# Antibody Fv variants against a HeH/LEM domain-containing protein

Target, a HeH/LEM domain-containing protein or one domain of it: MAYRVKARFFDLLDNSFLYEVGDSFPRKGYEPSKERLESLLSSNNTEHKPFIEVSGNGNSLDGLKVDELKAKAAELGIELPSNAKKAEIIELLQAHI

Starting Fv: VH: QVQLQESGPGLVKPSETLSLTCTVSGFSLTSNAAHWVRQAPGKGLEWLGVISIRGNTHYNTPFTSRLTISVDTSKNQFSLKLSSVTAADTAVYYCARFSGDNFDHWGQGTLVTVSS VL: EIVLTQSPDFQSVTPKEKVTITCRASQSVYSYLHWYQQKPDQSPKLLIKHASTLESGIPSRFSGSGSGTDFTLTINSLEAEDAATYYCQQLDLPPITFGQGTKLEIK

Backbone model:
């Protein structure tokens, strides 16, 4: 399950790391407990508001290799320019939604 | 070996700015967040604020208008400035290293007295 | 802000007694509570992490329990060097808050 930060906070359970609005949660190398996720997803915390939310975009295309992006385009029937760069392939895939 | 040491003037006049430096060794301020905590004579511990490994700060609510925490990573130092002090700001001031989810090392503390 | 209320504020105790100190949070802090010991003229020293995990190097006569809002620090068979002030501390989200302290003196 992927999460996105909806309110700025310092995570006192992870070396006081600062999360800004729009960041992915958790950062690489940190595995929050279920209890921590409950606190941050709900108003049941010291600030009485949620700080993270479930990401509707759980699959980031930026993390895929070019070969993987090309395979996904082929799977969807999307034609790619012969010398398309990674950013162009991602733009085409995102437009196909 | 991790060490933190507070330094600065022990006496500050009312309405002036209290200024302290914490010199650290045995770790980098880019690896661990650092905090300031104070303790008025005969009283409990009061958290003042944090500076993160990227230099971002968060201050306890009563101090947001008066407190500045800053870092000089090339000198392994971070600092506290508290403006417009009163007698209520008389305290022992501690700097502390944060690791994971706890304060694992503290400085020895330095007493700052605010007196006219 | 989470208010932590310790009880008692002060206790005079005899060596070898069992001592119990409580900490009550104004709302749930889950298990995110630590205990510190502070001897006169010294900086605080971590004793217990996450309500019940004994820090390395701390004598086994110290133990902690609780979750949510009610927490207990226990010293089984108190020793003279345990004369100190004890603080609970929560760390859900900033601000970090401490209990007001419990001072133990040895008779």
């Amino acid at each position: 399950m992927a999460y996105r930060v909806k309110a700025r906070f310092f995570d006192l359970l992870d070396n006081s790391f600062l999360y800004e609005v729009g960041d992915s949660f958790p950062r690489k190398g940190y595995e929050p407990s279920k209890e921590r996720l409950e606190s941050l997803l709900s108003s049941n915390n010291t600030e009485h508001k949620p700080f993270i939310e479930v990401s509707g975009n759980g699959n980031s295309l930026d993390g895929l290799k070019v070969d993987e992006l090309k395979a996904k385009a082929a799977e969807l029937g999307i034609e790619l320019p012969s010398n398309a760069k990674k950013a162009e392939i991602i733009e085409l895939l995102q437009a196909h939604i | 070996q991790v060490q933190l040491q507070e330094s600065g003037p022990g006496l500050v006049k009312p309405s002036e700015t209290l200024s302290l430096t914490c010199t650290v060794s045995g770790f980098s301020l880019t690896s661990n967040a650092a905090h300031w905590v104070r303790q008025a004579p005969g009283k409990g511990l009061e958290w003042l604020g944090v500076i993160s490994i990227r230099g971002n700060t968060h201050y306890n609510t009563p101090f947001t208008s008066r407190l500045t925490i800053s870092v000089d990573t090339s000198k392994n130092q971070f600092s506290l400035k508290l403006s417009s002090v009163t007698a209520a700001d008389t305290a022992v001031y501690y700097c502390a290293r944060f690791s994971g989810d706890n304060f694992d090392h503290w400085g020895q503390g330095t007493l700052v007295t605010v007196s006219s | 802000e989470i208010v932590l209320t310790q009880s008692p504020d002060f206790q005079s105790v005899t060596p070898k007694e069992k001592v119990t100190i409580t900490c009550r949070a104004s709302q749930s802090v889950y298990s995110y509570l630590h205990w510190y010991q502070q001897k006169p003229d010294q900086s605080p020293k971590l004793l217990i992490k996450h309500a019940s995990t004994l820090e390395s190097g701390i004598p086994s006569r110290f133990s902690g329990s609780g979750s949510g809002t009610d927490f207990t620090l226990t010293i089984n068979s108190l020793e003279a060097e345990d004369a100190a002030t004890y603080y609970c501390q929560q760390l859900d989200l900033p601000p970090i808050t401490f209990g007001q302290g419990t001072k133990l003196e040895i008779k």

The site centred on the target's Leu12–Asn15 loop, flanked by strands carrying Phe10, Ser16 and Leu18. The heavy chain covered the strands and shared the loop with the light chain, which also reached a helix bearing Glu35, Arg36 and Ser39 and the loop beyond it.

Binder residues carry H: (heavy chain) or L: (light chain), target residues have no prefix, and numbering is sequential along each chain. All structures, and all judgements of stronger, weaker or unchanged binding, were computed rather than measured. Each variant was compared with the parent sequence, meaning the best design up to that point.

## H:Phe98Trp

As a result of H:Phe98Trp, predicted affinity for the target rose. In CDR-H3, phenylalanine had rested against Leu12 and Asn15. Tryptophan kept those contacts, extended to Ser16, and hydrogen-bonded to Ser16 and the Leu12 backbone. Nearby, H:Gly100 gained a backbone hydrogen bond to Asn15, while H:Ser31 and H:Ala33 lost theirs. The indole probably suited this partly polar loop by combining a broad ring with a hydrogen-bond donor. The substitution was carried forward.

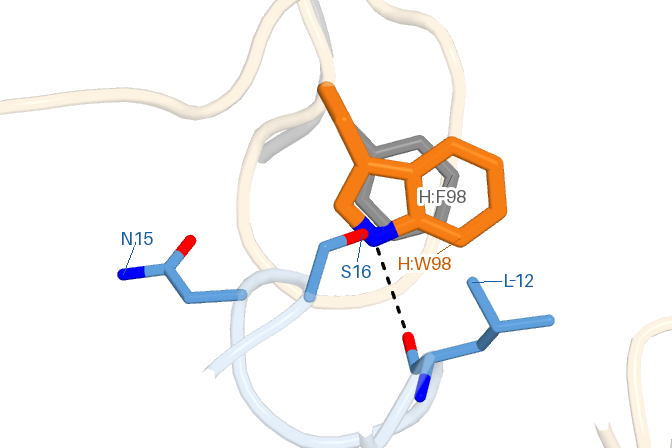
H:Phe98Trp, with the old side chain in gray, the new one in orange, and target residues Leu12, Asn15 and Ser16 in blue. Dashes in these pictures mark polar contacts in a single prediction; some don't hold up in repeat predictions, and the text doesn't count them.

## H:Thr57Met

H:Thr57Met seemed neutral for predicted binding. Threonine in CDR-H2 had only grazed Arg8 and Phe10. Methionine hydrogen-bonded to Arg8 through its backbone, an interaction that needs no particular side chain. Gains elsewhere, including H:Trp47 against Phe10, may have offset losses such as the bond from L:Ser31 to Glu35. Threonine was retained.

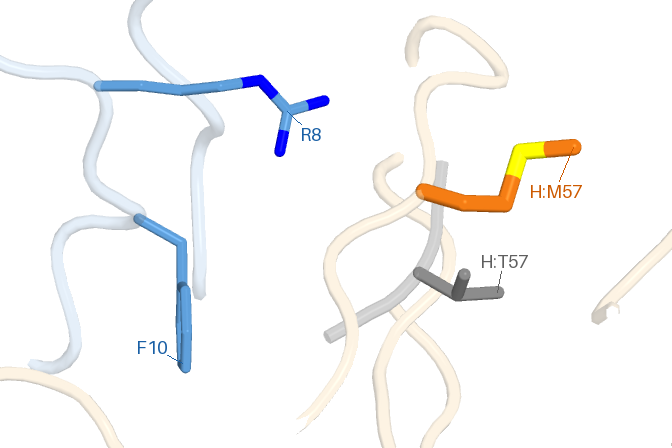
H:Thr57Met beside target residues Arg8 and Phe10.

## H:Trp98Thr

The H:Trp98Thr variant was predicted to engage the target far less strongly than the parent sequence did. It could not be placed reliably on the target, so its contacts were unknown. Threonine was probably too small to span Leu12, Asn15 and Ser16 as the indole had. Tryptophan stayed.

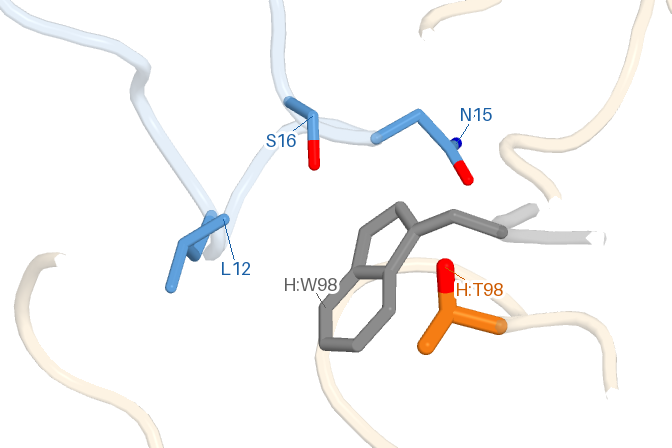
H:Trp98Thr with target residues Leu12, Asn15 and Ser16.

## H:Val50Tyr

In the H:Val50Tyr variant, the binder's modelled hold on the target was much weaker. Valine in CDR-H2 had sat against Phe10, and no dependable bound structure emerged with tyrosine. A plausible reading was that the large ring crowded a space suited to a compact hydrophobic group. The substitution was dropped.

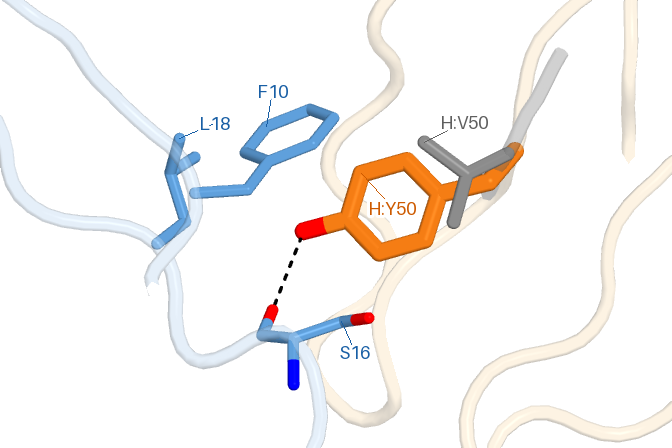
H:Val50Tyr near target residues Phe10, Ser16 and Leu18.

## H:Gly100Tyr and L:Tyr32Leu

The computed binding call for H:Gly100Tyr with L:Tyr32Leu was a loss. H:Tyr100 preserved glycine's backbone hydrogen bonds to Asn15. In CDR-L1, leucine still met Leu13 but gave up tyrosine's packing against Glu35 and Arg36 and its bond to the Arg36 backbone. Reduced contact with the helix was the likelier cause, although neither substitution was tested alone. Neither was kept.

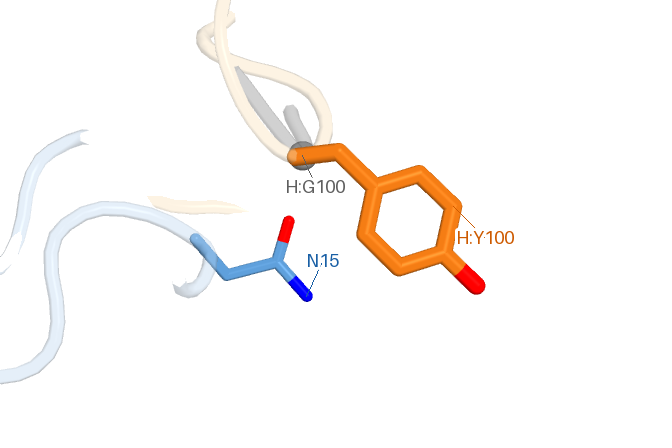
H:Gly100Tyr next to target residue Asn15.

## H:Trp98Gln

As a result of H:Trp98Gln, predicted affinity fell. Glutamine reproduced the hydrogen bonds to Ser16 and the Leu12 backbone but packed only against Asn15. H:His35 also lost its bond to Ser16, and H:Val50 its contact with Phe10. This suggested that polar bonding could not replace the indole's broad surface, and the parent sequence stood.

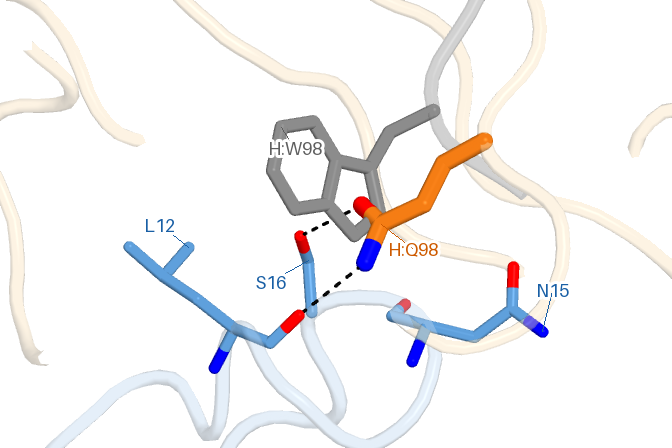
H:Trp98Gln among target residues Leu12, Asn15 and Ser16.

## L:Tyr32Phe

L:Tyr32Phe seemed to help predicted binding. The ring stayed against Leu13, Glu35 and Arg36, while removal of the hydroxyl ended the bond to the Arg36 backbone. Elsewhere, L:Gln27 gained contact with Asn45. The contacts did not clearly explain the improvement, but the hydroxyl may have cost more to strip of water than its bond repaid. Phenylalanine joined the parent sequence.

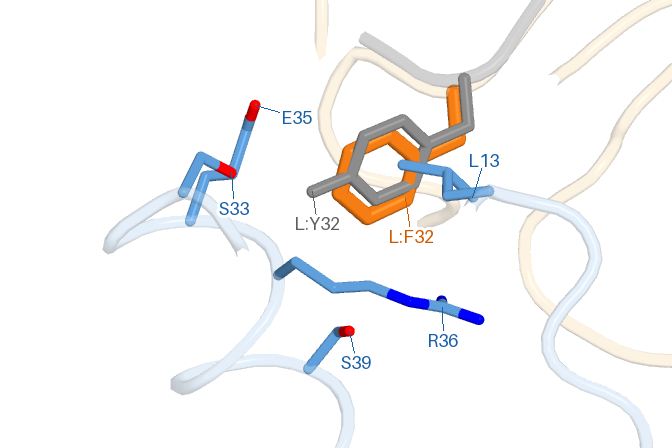
L:Tyr32Phe with target residues Leu13, Ser33, Glu35, Arg36 and Ser39.

## L:Phe32Leu and L:Leu91Ala

The variant combining L:Phe32Leu and L:Leu91Ala was predicted to engage the target much less strongly than the parent sequence did. L:Phe32 had bridged Leu13 and the helix, while L:Leu91 in CDR-L3 had covered Leu12 and Leu13. The new complex was too uncertain to interpret. Shrinking both side chains probably left Leu13 poorly enclosed, but their effects could not be separated. The pair was discarded.

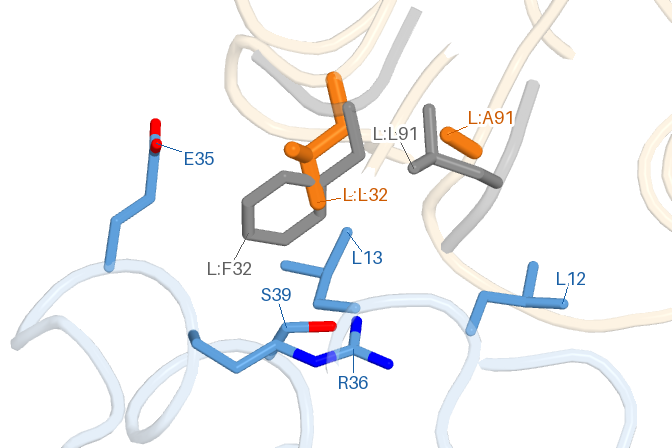
L:Phe32Leu and L:Leu91Ala with target residues Leu12, Leu13, Glu35, Arg36 and Ser39.

## H:Arg54Ile and H:Gly100Gln

With H:Arg54Ile and H:Gly100Gln, the binder's modelled hold was weaker. Arginine in CDR-H2 had lain against Phe17, whereas isoleucine found no lasting partner. H:Gln100 maintained the backbone bonds to Asn15, and L:Gln27 lost contact with Asn45. Arginine's length and flat, charged tip suit aromatic rings, so its removal was a plausible cause, though the paired change left this unproven. Neither substitution was adopted.

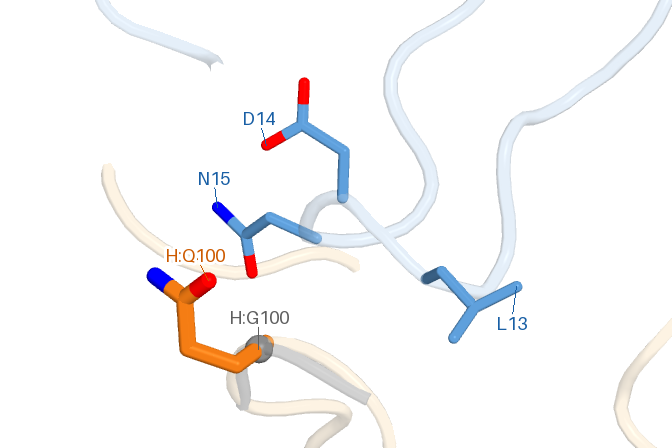
H:Gly100Gln beside target residues Leu13, Asp14 and Asn15.

## H:Asp101Thr

The computed call for H:Asp101Thr was a loss of binding. Threonine touched Leu13 as aspartate had, but H:Trp98 lost its bond to Ser16, H:Gly100 lost a bond to Asn15, and H:Val50 left Phe10. Aspartate may therefore have helped hold CDR-H3 in a shape that positioned its neighbours. It was retained.

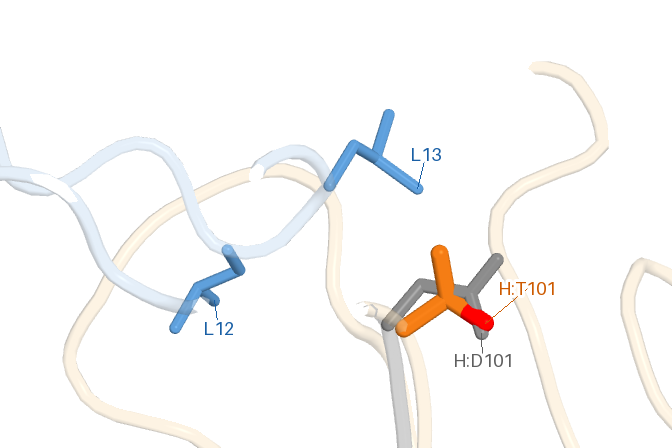
H:Asp101Thr with target residues Leu12 and Leu13.

## H:Ser52Asp and H:His58Gly

As a result of H:Ser52Asp and H:His58Gly together, predicted affinity increased. In CDR-H2, serine had only skimmed Phe10 and Ser16. Aspartate settled against Phe10 and hydrogen-bonded to the Leu18 backbone, while glycine surrendered most of histidine's contact with Phe10. H:Arg54 also gained a bond to the Leu18 backbone, and L:Gln27 to that of Thr46, although H:Gly100 lost a bond to Asn15. Better polar pairing along the strand may have explained the gain, but neither substitution could be credited alone. Both were carried forward.

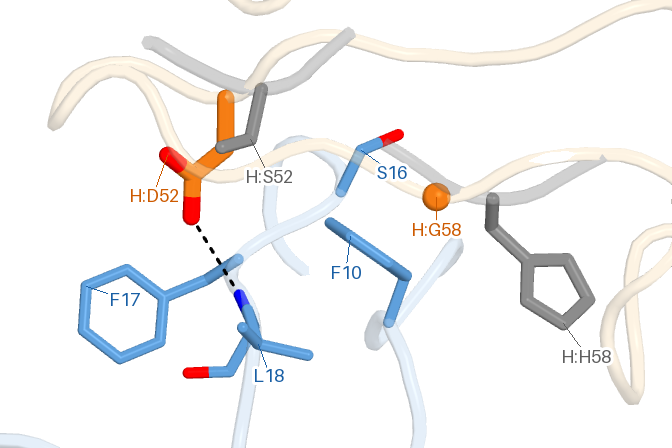
H:Ser52Asp and H:His58Gly with target residues Phe10, Ser16, Phe17 and Leu18.

## L:Tyr30Gly

L:Tyr30Gly seemed to make little difference to predicted binding. This CDR-L1 tyrosine had lain across Glu35, Glu38 and Ser39, whereas glycine scarcely reached Glu35. Either the ring added little on this polar helix face, or new contacts from H:Ile53 to Phe17 and H:Asn56 to Phe10 compensated. Tyrosine stayed.

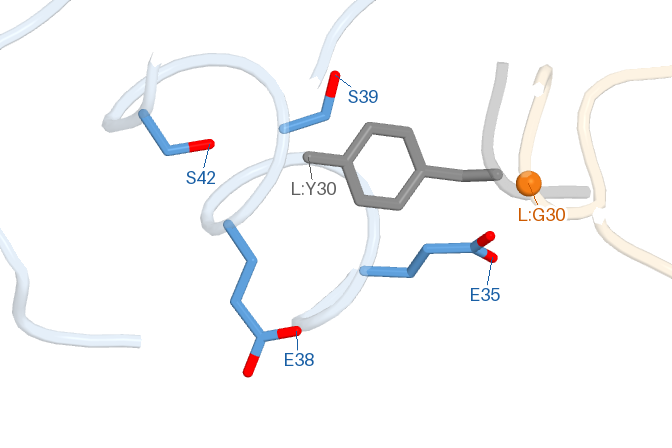
L:Tyr30Gly alongside target residues Glu35, Glu38, Ser39 and Ser42.

## H:Gly100Ser

The H:Gly100Ser variant was predicted to engage the target about as strongly as the parent sequence did. Serine preserved the main-chain bond with Asn15, suggesting room for a small side chain. H:Ala33 gained a bond to Asn15, while H:Trp98 lost its packing against Ser16. Glycine was kept.

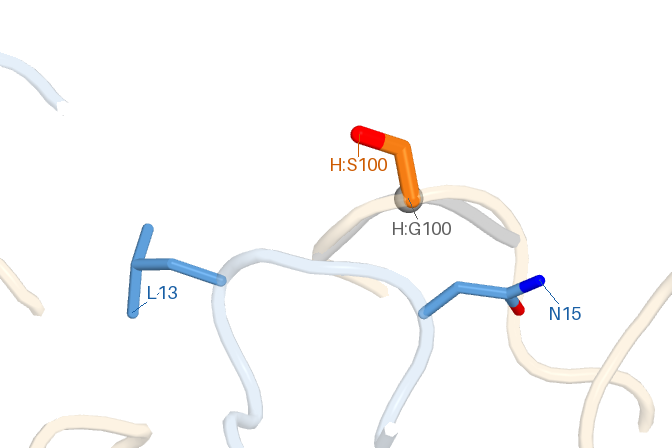
H:Gly100Ser near target residues Leu13 and Asn15.

## L:Gln27Ser

In the L:Gln27Ser variant, the modelled hold on the target was essentially unchanged. Glutamine in CDR-L1 had touched Asn45 and bonded to the Thr46 backbone. The shorter serine made no persistent contact, while L:Leu93 picked up Phe9. Glutamine's contacts thus appeared dispensable, but the parent sequence remained as it was.

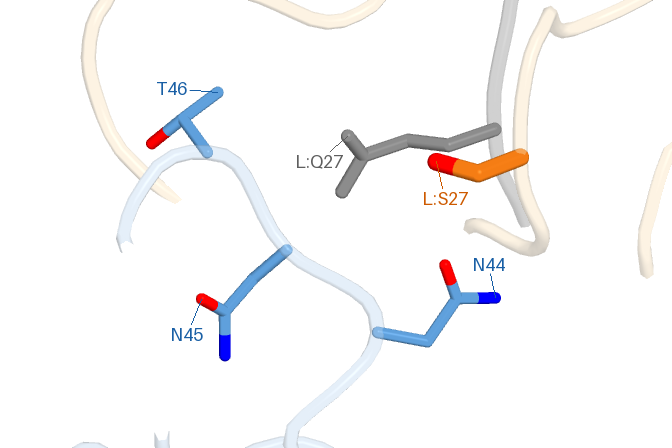
L:Gln27Ser with target residues Asn44, Asn45 and Thr46.

## H:Gly100Asn

The computed binding call for H:Gly100Asn was no appreciable change. Asparagine lost glycine's main-chain bond with Asn15 and formed nothing stable in its place. H:Trp98 no longer packed against Ser16, but H:Ala33 gained a backbone bond to Asn15, which may have compensated. The substitution was not carried forward.

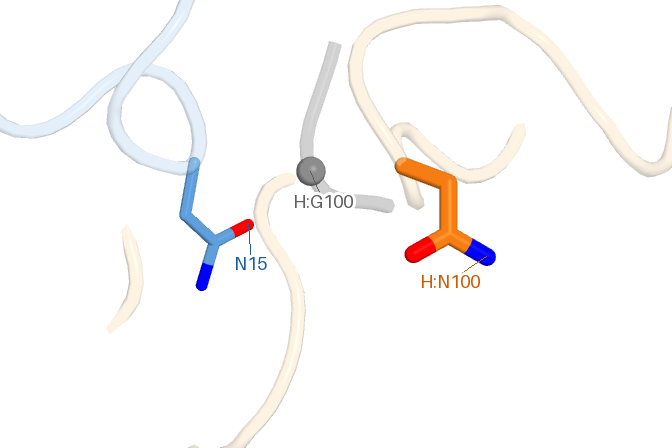
H:Gly100Asn beside target residue Asn15.

## H:Asp101Gly

As a result of H:Asp101Gly, predicted affinity dropped sharply. Glycine lost aspartate's contact with Leu13 and only brushed Leu12. The H:Gly100 bond to Asn15 and the H:Trp98 packing against Ser16 also disappeared, though H:Gly100Asn had shed those without penalty. Taken with the threonine result, this suggested that aspartate both covered Leu13 and organised CDR-H3, which glycine would make more flexible. Aspartate stayed.

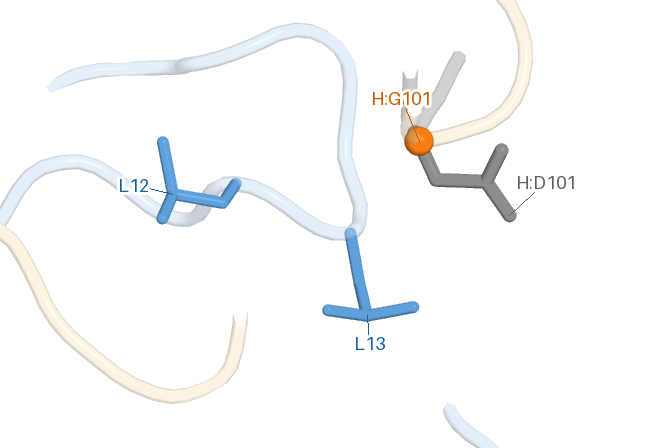
H:Asp101Gly with target residues Leu12 and Leu13.

## H:Gly100Ser and L:Tyr30Gly

H:Gly100Ser with L:Tyr30Gly seemed binding-neutral in the prediction. Serine kept the main-chain bond with Asn15, and glycine gave up most of tyrosine's contact with the helix. H:Ile53 and H:Asn56 again reached Phe17 and Phe10, respectively. The result matched those of the separate substitutions, and the parent sequence was retained.

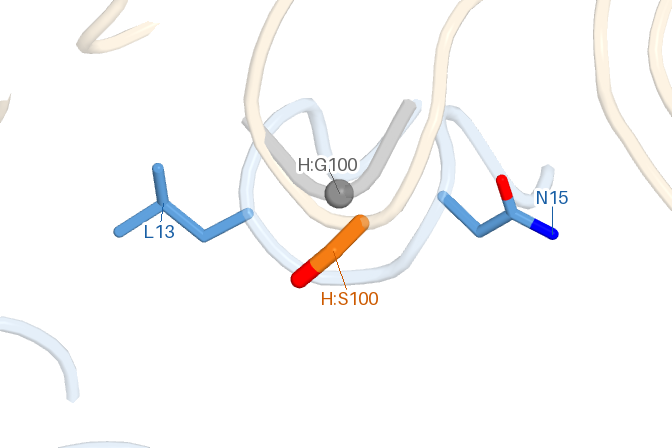
H:Gly100Ser with target residues Leu13 and Asn15.

## The best design

The highest-ranked design carried H:Ser52Asp, H:His58Gly, H:Phe98Trp and L:Tyr32Phe. It was predicted to bind far better than the starting Fv, with moderate confidence in the modelled interface.

Final Fv: VH: QVQLQESGPGLVKPSETLSLTCTVSGFSLTSNAAHWVRQAPGKGLEWLGVIDIRGNTGYNTPFTSRLTISVDTSKNQFSLKLSSVTAADTAVYYCARWSGDNFDHWGQGTLVTVSS VL: EIVLTQSPDFQSVTPKEKVTITCRASQSVYSFLHWYQQKPDQSPKLLIKHASTLESGIPSRFSGSGSGTDFTLTINSLEAEDAATYYCQQLDLPPITFGQGTKLEIK

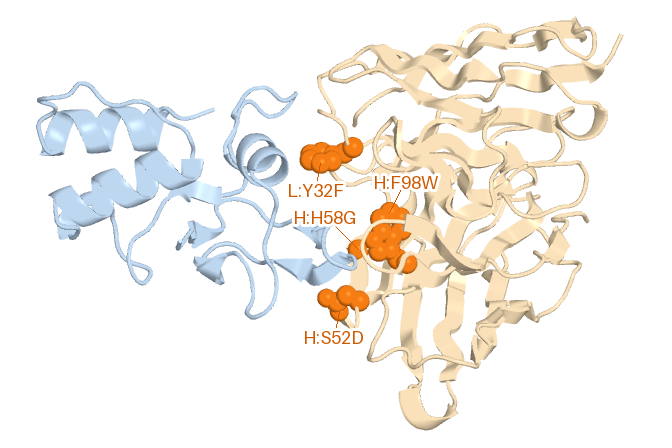
The whole final complex, with the target in pale blue, the binder in pale orange, and side chains that differ from the start as orange spheres.

## What this target wants from a binder

The predictions favored close packing around Leu12 and Leu13. That meant tryptophan at H:98 for its surface and hydrogen bonding, aspartate at H:101, and phenylalanine at L:32 beside the hydrophobic L:Leu91. Along the Phe10 and Phe17–Leu18 strands, they favored a compact valine at H:50, the pairing of H:Asp52 with H:Gly58, and probably the long H:Arg54. L:Asp92 formed a salt bridge with Arg36, although its contribution was never tested.

H:57, H:100, L:27 and L:30 tolerated the single substitutions tried, without predicted benefit. The changes to avoid, on these predictions, were smaller side chains at H:98, a bulky ring at H:50, threonine or glycine at H:101, and trimming L:32 and L:91 together.